# Side-chain substitutions in a minibinder for alpha-hemoglobin-stabilizing protein

The target was alpha-hemoglobin-stabilizing protein: MALLPTNKDLISMGLKEFNVLLNQQVFSDPLLSQEAMQTVLDDWVNLYVNYYRQQMTGEQQELDKALEELRLELNGLAKPFLNKYSVFLKSREHPDHQLPSS

The starting minibinder was: SPRERAETLARLIGEILARRREAIVREAFAETPDPEEARRYAERVIRRYNRLFLALAGPQLERLEREAQ

Structure prediction before any mutation:
């Protein structure tokens, strides 16, 4: 890579990678409740935000804005995925696989 | 560098897994009076959480580790 990515480039890269991973998931195991899946997705979003924070540049206010944009957009990708998982759960029933809320 | 990115991702994954393990244990013992039942329940939930989270994060870490070779 000949040029360092801008913060906007990093946001775009993070969204693309996250969306690819979400689209690769095949629902075959209803072991997690919807609440538990939400927790996993929240932890994924945190993983990506913190990972890309390490590569972003600029003053703190600019970093905070870029990271909030990344978080907002990643959560926006996660919502349709969680809805699809909810539909899958209704088709399978899974009473014993709930994670504690944090 | 590729090595620094791989090390950063591995550290972040470890921190998330450790924090979630602590939360799961805490909740299991808060909701389950019998300590042996609470422990077994927590172990079951931790295994399922780790499996899903690492299915999502692990391939990315493996890719970065190969690039660092």
């Amino acid at each position: 890579m000949a040029l360092l990515p801008t913060n906007k480039d990093l946001i775009s890269m993070g969204l693309k990678e996250f969306n690819v991973l979400l689209n690769q998931q095949v629902f075959s195991d209803p072991l997690l409740s919807q609440e538990a899946m939400q927790t996993v997705l929240d932890d994924w979003v945190n993983l990506y935000v913190n990972y890309y924070r390490q590569q972003m540049t600029g003053e703190q206010q600019e970093l905070d804005k870029a990271l909030e944009e990344l978080r907002l957009e990643l959560n926006g990708l996660a919502k349709p995925f969680l809805n699809k998982y909810s539909v899958f759960l209704k088709s399978r029933e899974h009473p014993d696989h709930q994670l504690p809320s944090s | 560098s590729p090595r620094e990115r791989a090390e950063t991702l591995a550290r972040l994954i470890g921190e998330i897994l450790a924090r979630r393990r602590e939360a799961i244990v805490r909740e299991a013992f808060a909701e389950t009076p019998d300590p042996e039942e609470a422990r077994r329940y927590a172990e079951r939930v931790i295994r399922r959480y780790n499996r899903l989270f690492l299915a999502l994060a692990g391939p990315q870490l493996e890719r970065l580790e190969r690039e660092a070779q």

All structures and binding effects described here were computed, and none was measured.

## Lysine in place of Val45

The predicted affinity with lysine in place of the binder's Val45 exceeded that of the starting design. Valine, in helix 2, had touched the target's Leu99, whereas lysine found no steady partner, so the contacts did not explain the gain. This candidate became the reference, the best design so far and the basis for further substitutions.

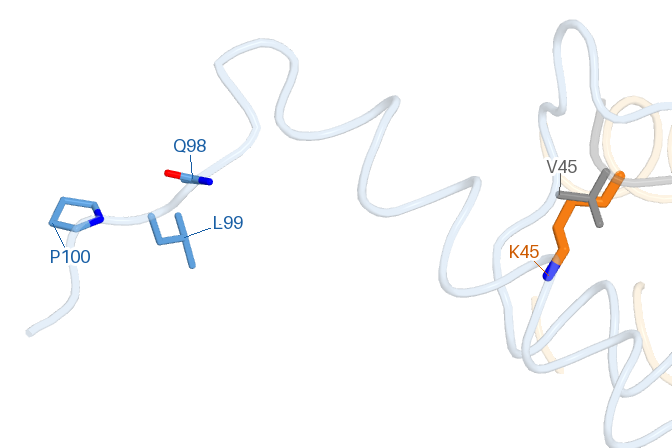
Lysine (orange) in place of the binder's Val45 (gray), with the target's Gln98, Leu99 and Pro100 in blue. The close-ups each come from a single predicted structure, whose polar contacts are dashed; a bond that most other predictions lack is treated as absent in the text.

## Phenylalanine in place of Leu9

Modelling suggested that phenylalanine in place of Leu9 greatly enhanced recognition of the target. Leucine, in helix 1, had rested against the target's Leu47 and Tyr51. The ring kept both and also reached Tyr48, probably filling this aromatic patch better. The binder shifted, gaining a salt bridge from its Arg48 to the target's Asp29 while its Gln60 left the target's Glu17. The substitution was carried forward.

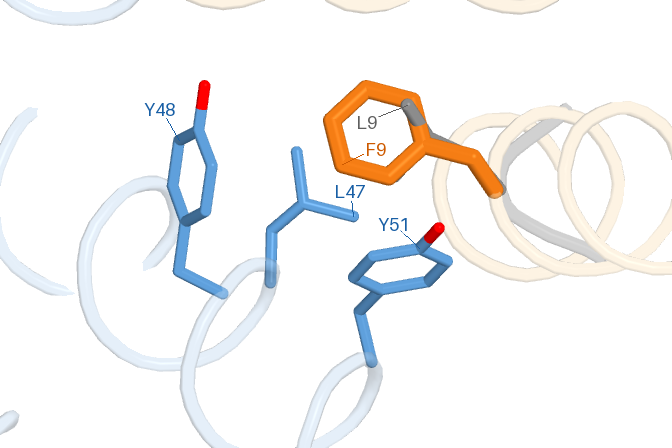
Phenylalanine in place of Leu9 beside the target's Leu47, Tyr48 and Tyr51, with the old binder overlaid on the new pose.

## Tryptophan in place of Tyr49

With tryptophan in place of Tyr49, predicted binding was sharply reduced. This helix 2 tyrosine had lain against the target's Val40 and hydrogen-bonded to Asp43. The candidate could not be placed reliably on the target, so any explanation was tentative, but tryptophan is bulkier and lacks tyrosine's hydroxyl. The reference kept tyrosine.

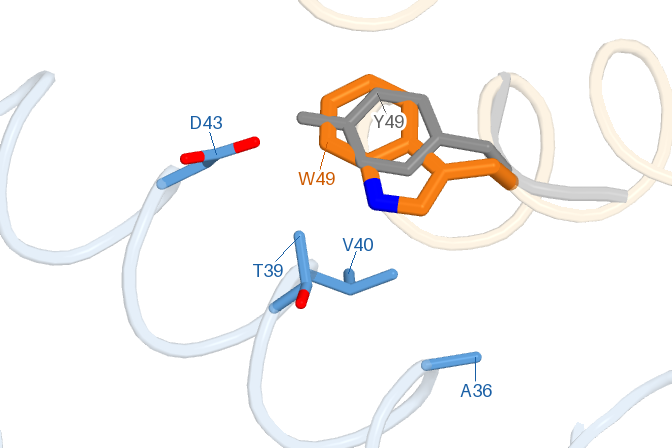
Tryptophan in place of Tyr49, overlaid on the earlier pose near the target's Ala36, Thr39, Val40 and Asp43.

## Aspartate in place of Leu64

The computed affinity with aspartate in place of Leu64 fell far below that of the reference. Leucine, late in helix 2, had only grazed the target's Tyr51, and aspartate made no lasting contact. The binder moved and lost its salt bridge to the target's Asp29. Aspartate is a poor helix former, so it may have unsettled the binder's own structure. Leucine stayed.

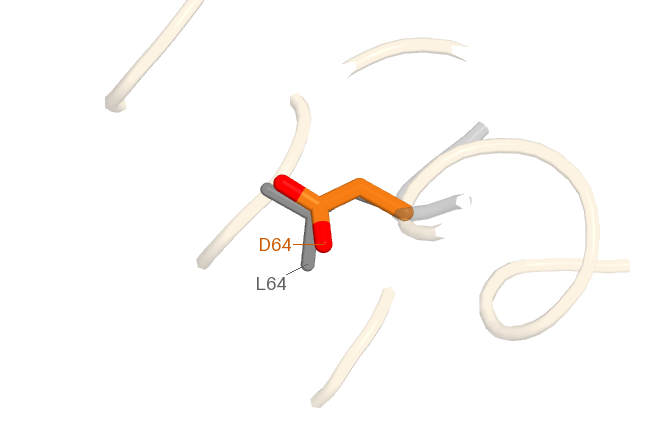
Aspartate in place of Leu64, with the old binder overlaid on the new pose.

## Leucine in place of Tyr41

Modelling suggested that leucine in place of Tyr41 left recognition about the same. Tyrosine, in helix 2, had leaned on Leu31 in a target loop, which leucine only brushed. The fuller contact apparently mattered little, and the reference was unchanged.

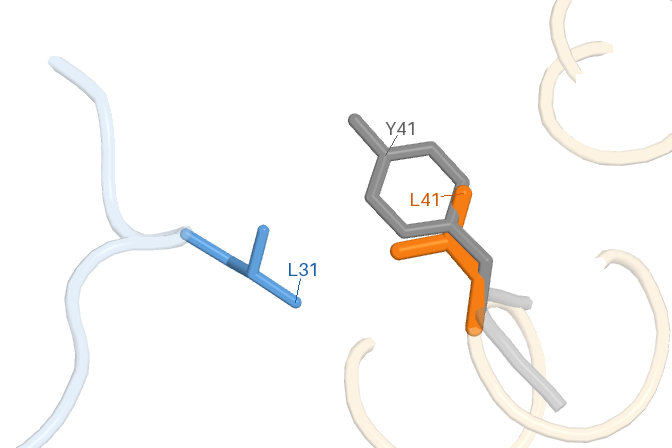
Leucine in place of Tyr41 beside the target's Leu31.

## Arginine in place of Thr8

With arginine in place of Thr8, binding was expected to be much weaker. Threonine, in helix 1, had touched the target's Tyr51 and Gln54, but arginine kept only Gln54. The pose changed, and the binder's Phe9 lost the target's Tyr48. The long, charged side chain may have disrupted the close fit next door, and it was not retained.

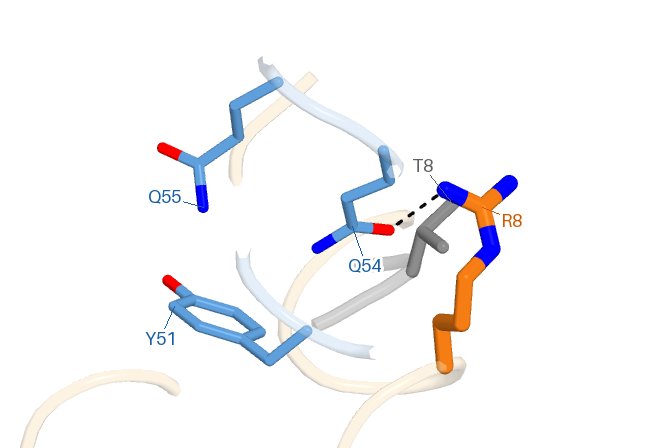
Arginine in place of Thr8 near the target's Tyr51, Gln54 and Gln55.

## Arginine in place of Tyr49

The predicted affinity with arginine in place of Tyr49 trailed that of the reference by a wide margin. Arginine still touched the target's Val40 and replaced the hydrogen bond to Asp43 with a salt bridge. However, the binder shifted and lost contacts with the target's Thr39, Leu31 and Leu21. A complementary charge seemingly could not stand in for the rigid, hydroxyl-tipped ring, so tyrosine remained.

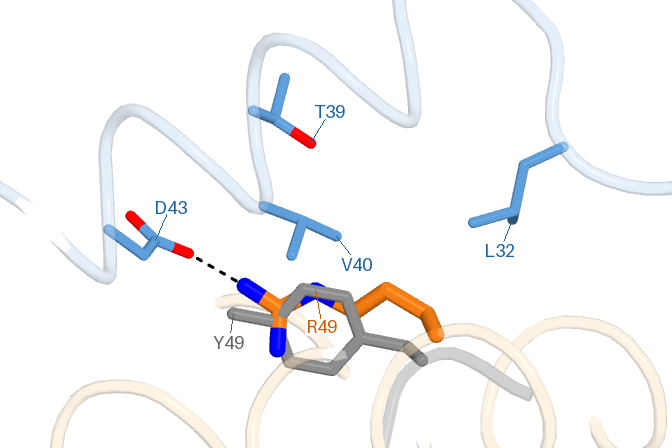
Arginine in place of Tyr49 near the target's Leu32, Thr39, Val40 and Asp43, with the old binder overlaid on the new pose.

## Leucine in place of Ala10

Modelling suggested that leucine in place of Ala10 severely hindered recognition. Neither residue at this helix 1 position made steady contact with the target, yet the pose changed and the binder's Leu52 lost the target's Phe18. The effect was presumably indirect, perhaps through crowding within the binder. Alanine was kept.

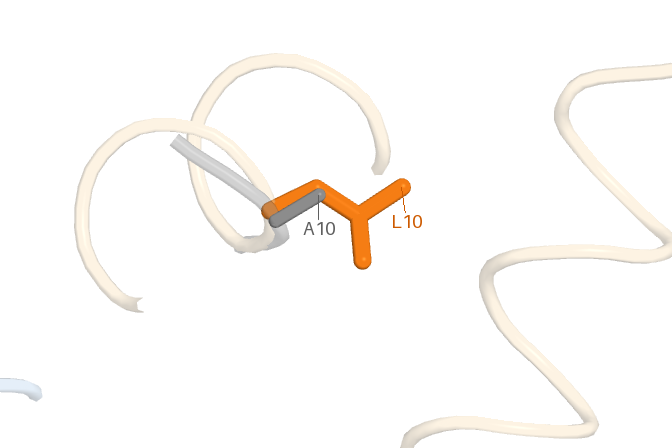
Leucine in place of Ala10, with the old binder overlaid on the new pose.

## Tyrosine in place of Leu56

With tyrosine in place of Leu56, computed binding dropped steeply. Leucine, in helix 2, had nestled among the target's Leu15, Phe18, Leu41 and Trp44. In a shifted pose, tyrosine kept only Trp44 from that group and met Leu21 and Gln25 instead. The hydrophobic pocket probably could not accommodate a larger side chain with a polar tip. The reference stood.

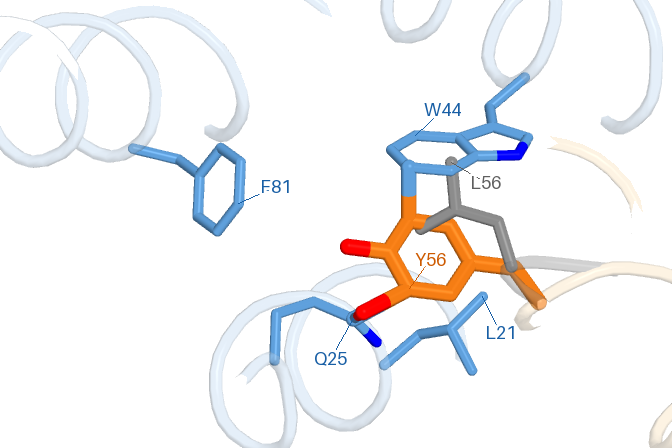
Tyrosine in place of Leu56 near the target's Leu21, Gln25, Trp44 and Phe81, with the old binder overlaid on the new pose.

## Isoleucine in place of Leu12

The modelled affinity with isoleucine in place of Leu12 trailed that of the reference. Both isomers touched the target's Leu47, Asn50 and Tyr51 from helix 1. The binder nevertheless moved, parting its Thr8 from the target's Tyr51 and its Arg11 from the target's Gln54. Isoleucine branches closer to the backbone, which may have altered how the helix sat. Leucine was retained.

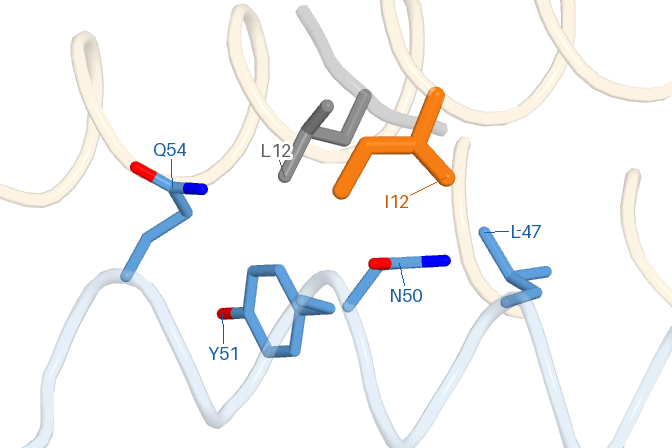
Isoleucine in place of Leu12 beside the target's Leu47, Asn50, Tyr51 and Gln54.

## Phenylalanine in place of Ala55

Modelling suggested that phenylalanine in place of Ala55 strongly hindered recognition. Alanine, in helix 2, had sat against the target's Glu17, while the ring met Gln25 instead. The binder repositioned and gained salt bridges, but its Thr8 and Phe9 lost the target's Tyr51 and Tyr48, respectively. The ring was probably too large for so close an approach, and it was set aside.

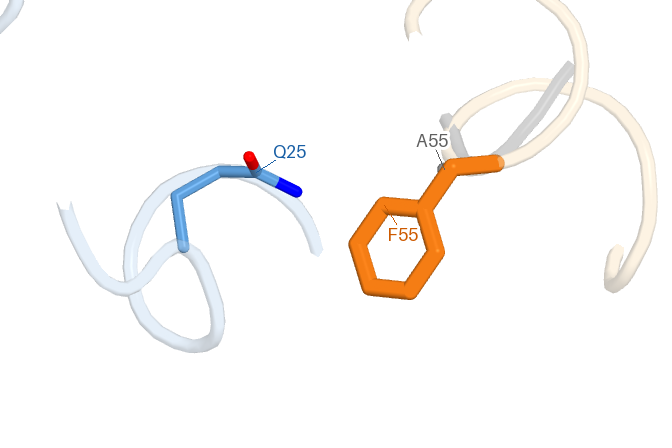
Phenylalanine in place of Ala55 beside the target's Gln25, with the old binder overlaid on the new pose.

## Leucine in place of Arg48

With leucine in place of Arg48, predicted binding was enhanced. Arginine, in helix 2, had touched the target's Leu32 and formed a salt bridge with Asp29. Leucine gave up that bridge and settled among the target's Val26, Leu31 and Leu32. Nearby, the binder's Leu52 gained the target's Val26 and Met37, and its Arg51 hydrogen-bonded to the target's Gln25.

Burying nonpolar surface was plausibly worth more here than a charge pair that competed with water. This candidate became the reference, carrying Lys45, Phe9 and Leu48.

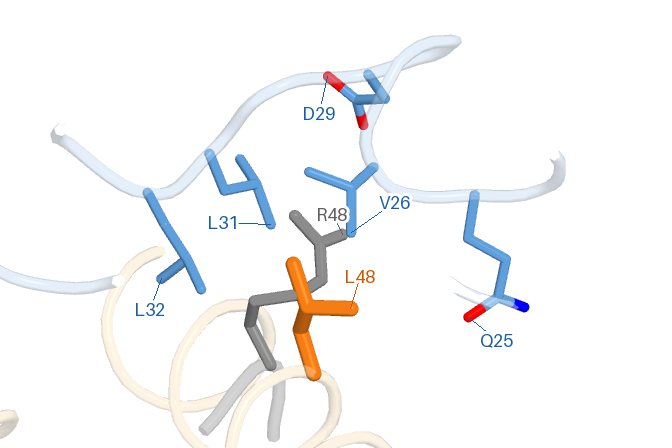
Leucine in place of Arg48 near the target's Gln25, Val26, Asp29, Leu31 and Leu32.

## Leucine in place of Phe9

The predicted affinity with leucine in place of Phe9 fell below that of the new reference. The restored leucine kept the target's Leu47 and Tyr51 but no longer reached Tyr48. This supported the value of the ring in a second sequence background, and phenylalanine stayed.

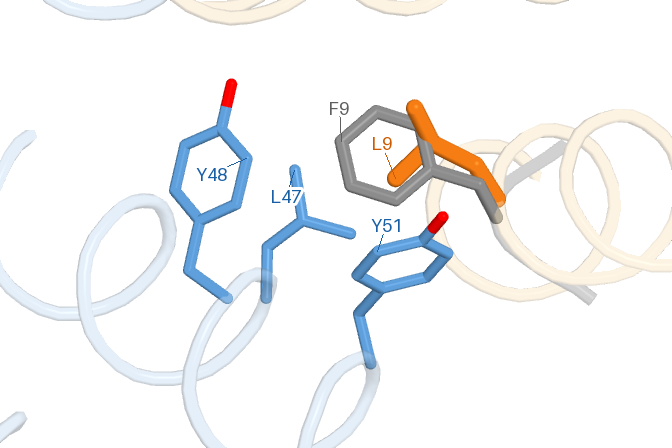
Leucine in place of Phe9 beside the target's Leu47, Tyr48 and Tyr51.

## Leucine in place of Tyr49

Modelling suggested that leucine in place of Tyr49 greatly impaired recognition. No trustworthy arrangement of the complex emerged, so the new contacts were unknown. Leucine might suit the target's Val40, but its side chain cannot supply tyrosine's hydrogen bond to Asp43. Together with tryptophan and arginine, it implied that both shape and polar reach mattered here. Tyrosine was kept.

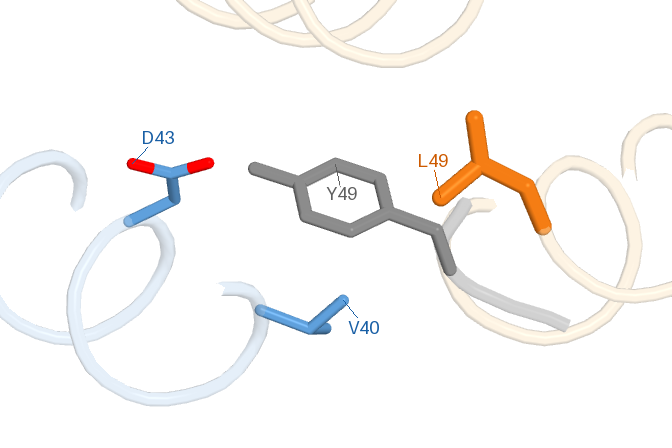
Leucine in place of Tyr49 with the target's Val40 and Asp43.

## Leucine in place of Ala55

With leucine in place of Ala55, binding was expected to be greatly reduced. Leucine touched the target's Leu21 rather than Glu17, and the binder's Leu48 and Leu52 lost the target's Val26 and Met37, respectively. As with phenylalanine, added bulk seemed to cost contacts elsewhere. The reference retained alanine.

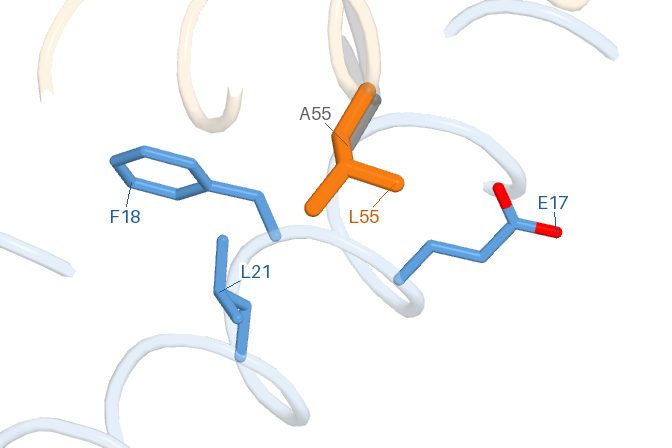
Leucine in place of Ala55 near the target's Glu17, Phe18 and Leu21.

## Phenylalanine in place of Leu52

The computed affinity with phenylalanine in place of Leu52 roughly equalled that of the reference. From helix 2, both residues contacted the target's Phe18, Leu21, Met37 and Val40, and the ring exchanged Val26 for Leu22 and Leu32. Losses elsewhere, including the salt bridge from the binder's Arg44 to the target's Asp29, may have offset the broader packing. The substitution was not carried forward.

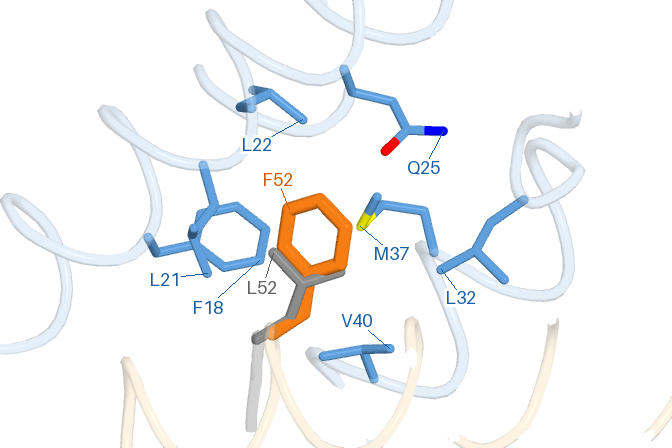
Phenylalanine in place of Leu52 amid the target's Phe18, Leu21, Leu22, Leu32, Met37 and Val40.

## Leucine in place of Gln60

Modelling suggested that leucine in place of Gln60 hindered recognition. Glutamine, in helix 2, had both touched and hydrogen-bonded to the target's Tyr48. Leucine preserved the contact but could not make the bond, which likely contributed to the decline. Glutamine remained.

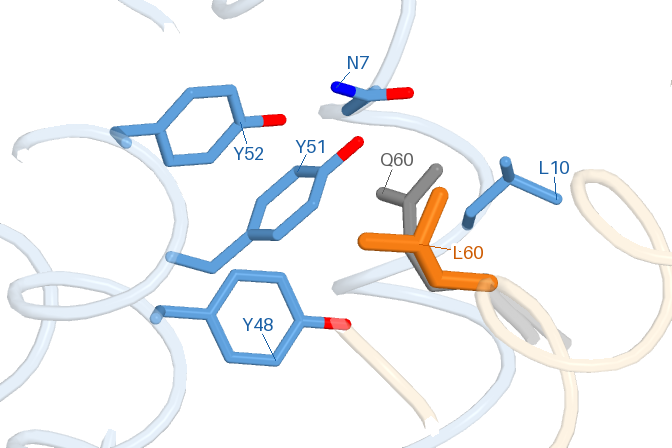
Leucine in place of Gln60 near the target's Asn7, Leu10, Tyr48, Tyr51 and Tyr52.

## The final design and what the target favored

The best design combined lysine in place of Val45, phenylalanine in place of Leu9 and leucine in place of Arg48. Its predicted binding was far better than that of the starting design, and its interface was modelled with confidence.

Its sequence was: SPRERAETFARLIGEILARRREAIVREAFAETPDPEEARRYAERKIRLYNRLFLALAGPQLERLEREAQ

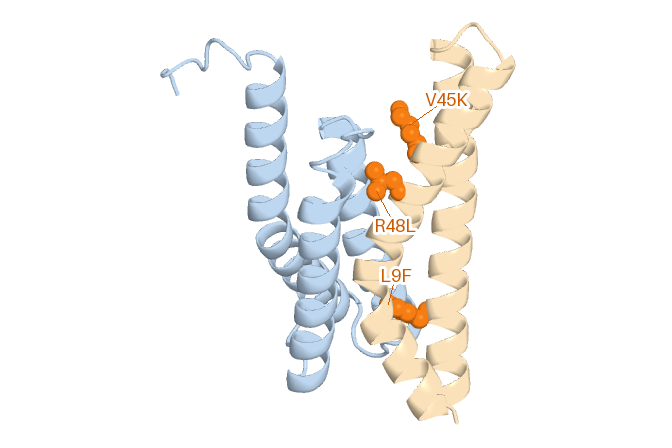
The whole final complex, with the target in pale blue, the binder in pale orange and the side chains that differ from the start as orange spheres.

On helix 1, the predictions favored an aromatic ring at position 9 against the target's Leu47, Tyr48 and Tyr51, flanked by a compact threonine at 8 and leucine at 12. On helix 2, they favored leucine at 48 against the target's Val26, Leu31 and Leu32, either leucine or phenylalanine at 52, and leucine at 56 in the pocket by the target's Phe18 and Trp44. Lysine was preferred to valine at 45 for unclear reasons, although it touched the target's Leu31 in the final complex.

Among these hydrophobic contacts, the predictions favored keeping the hydrogen bonds from the binder's Tyr49 to the target's Asp43 and from the binder's Gln60 to the target's Tyr48. They argued against replacing either polar side chain, enlarging the binder's Ala10 or Ala55, or introducing arginine at 8, isoleucine at 12, tyrosine at 56 or aspartate at 64.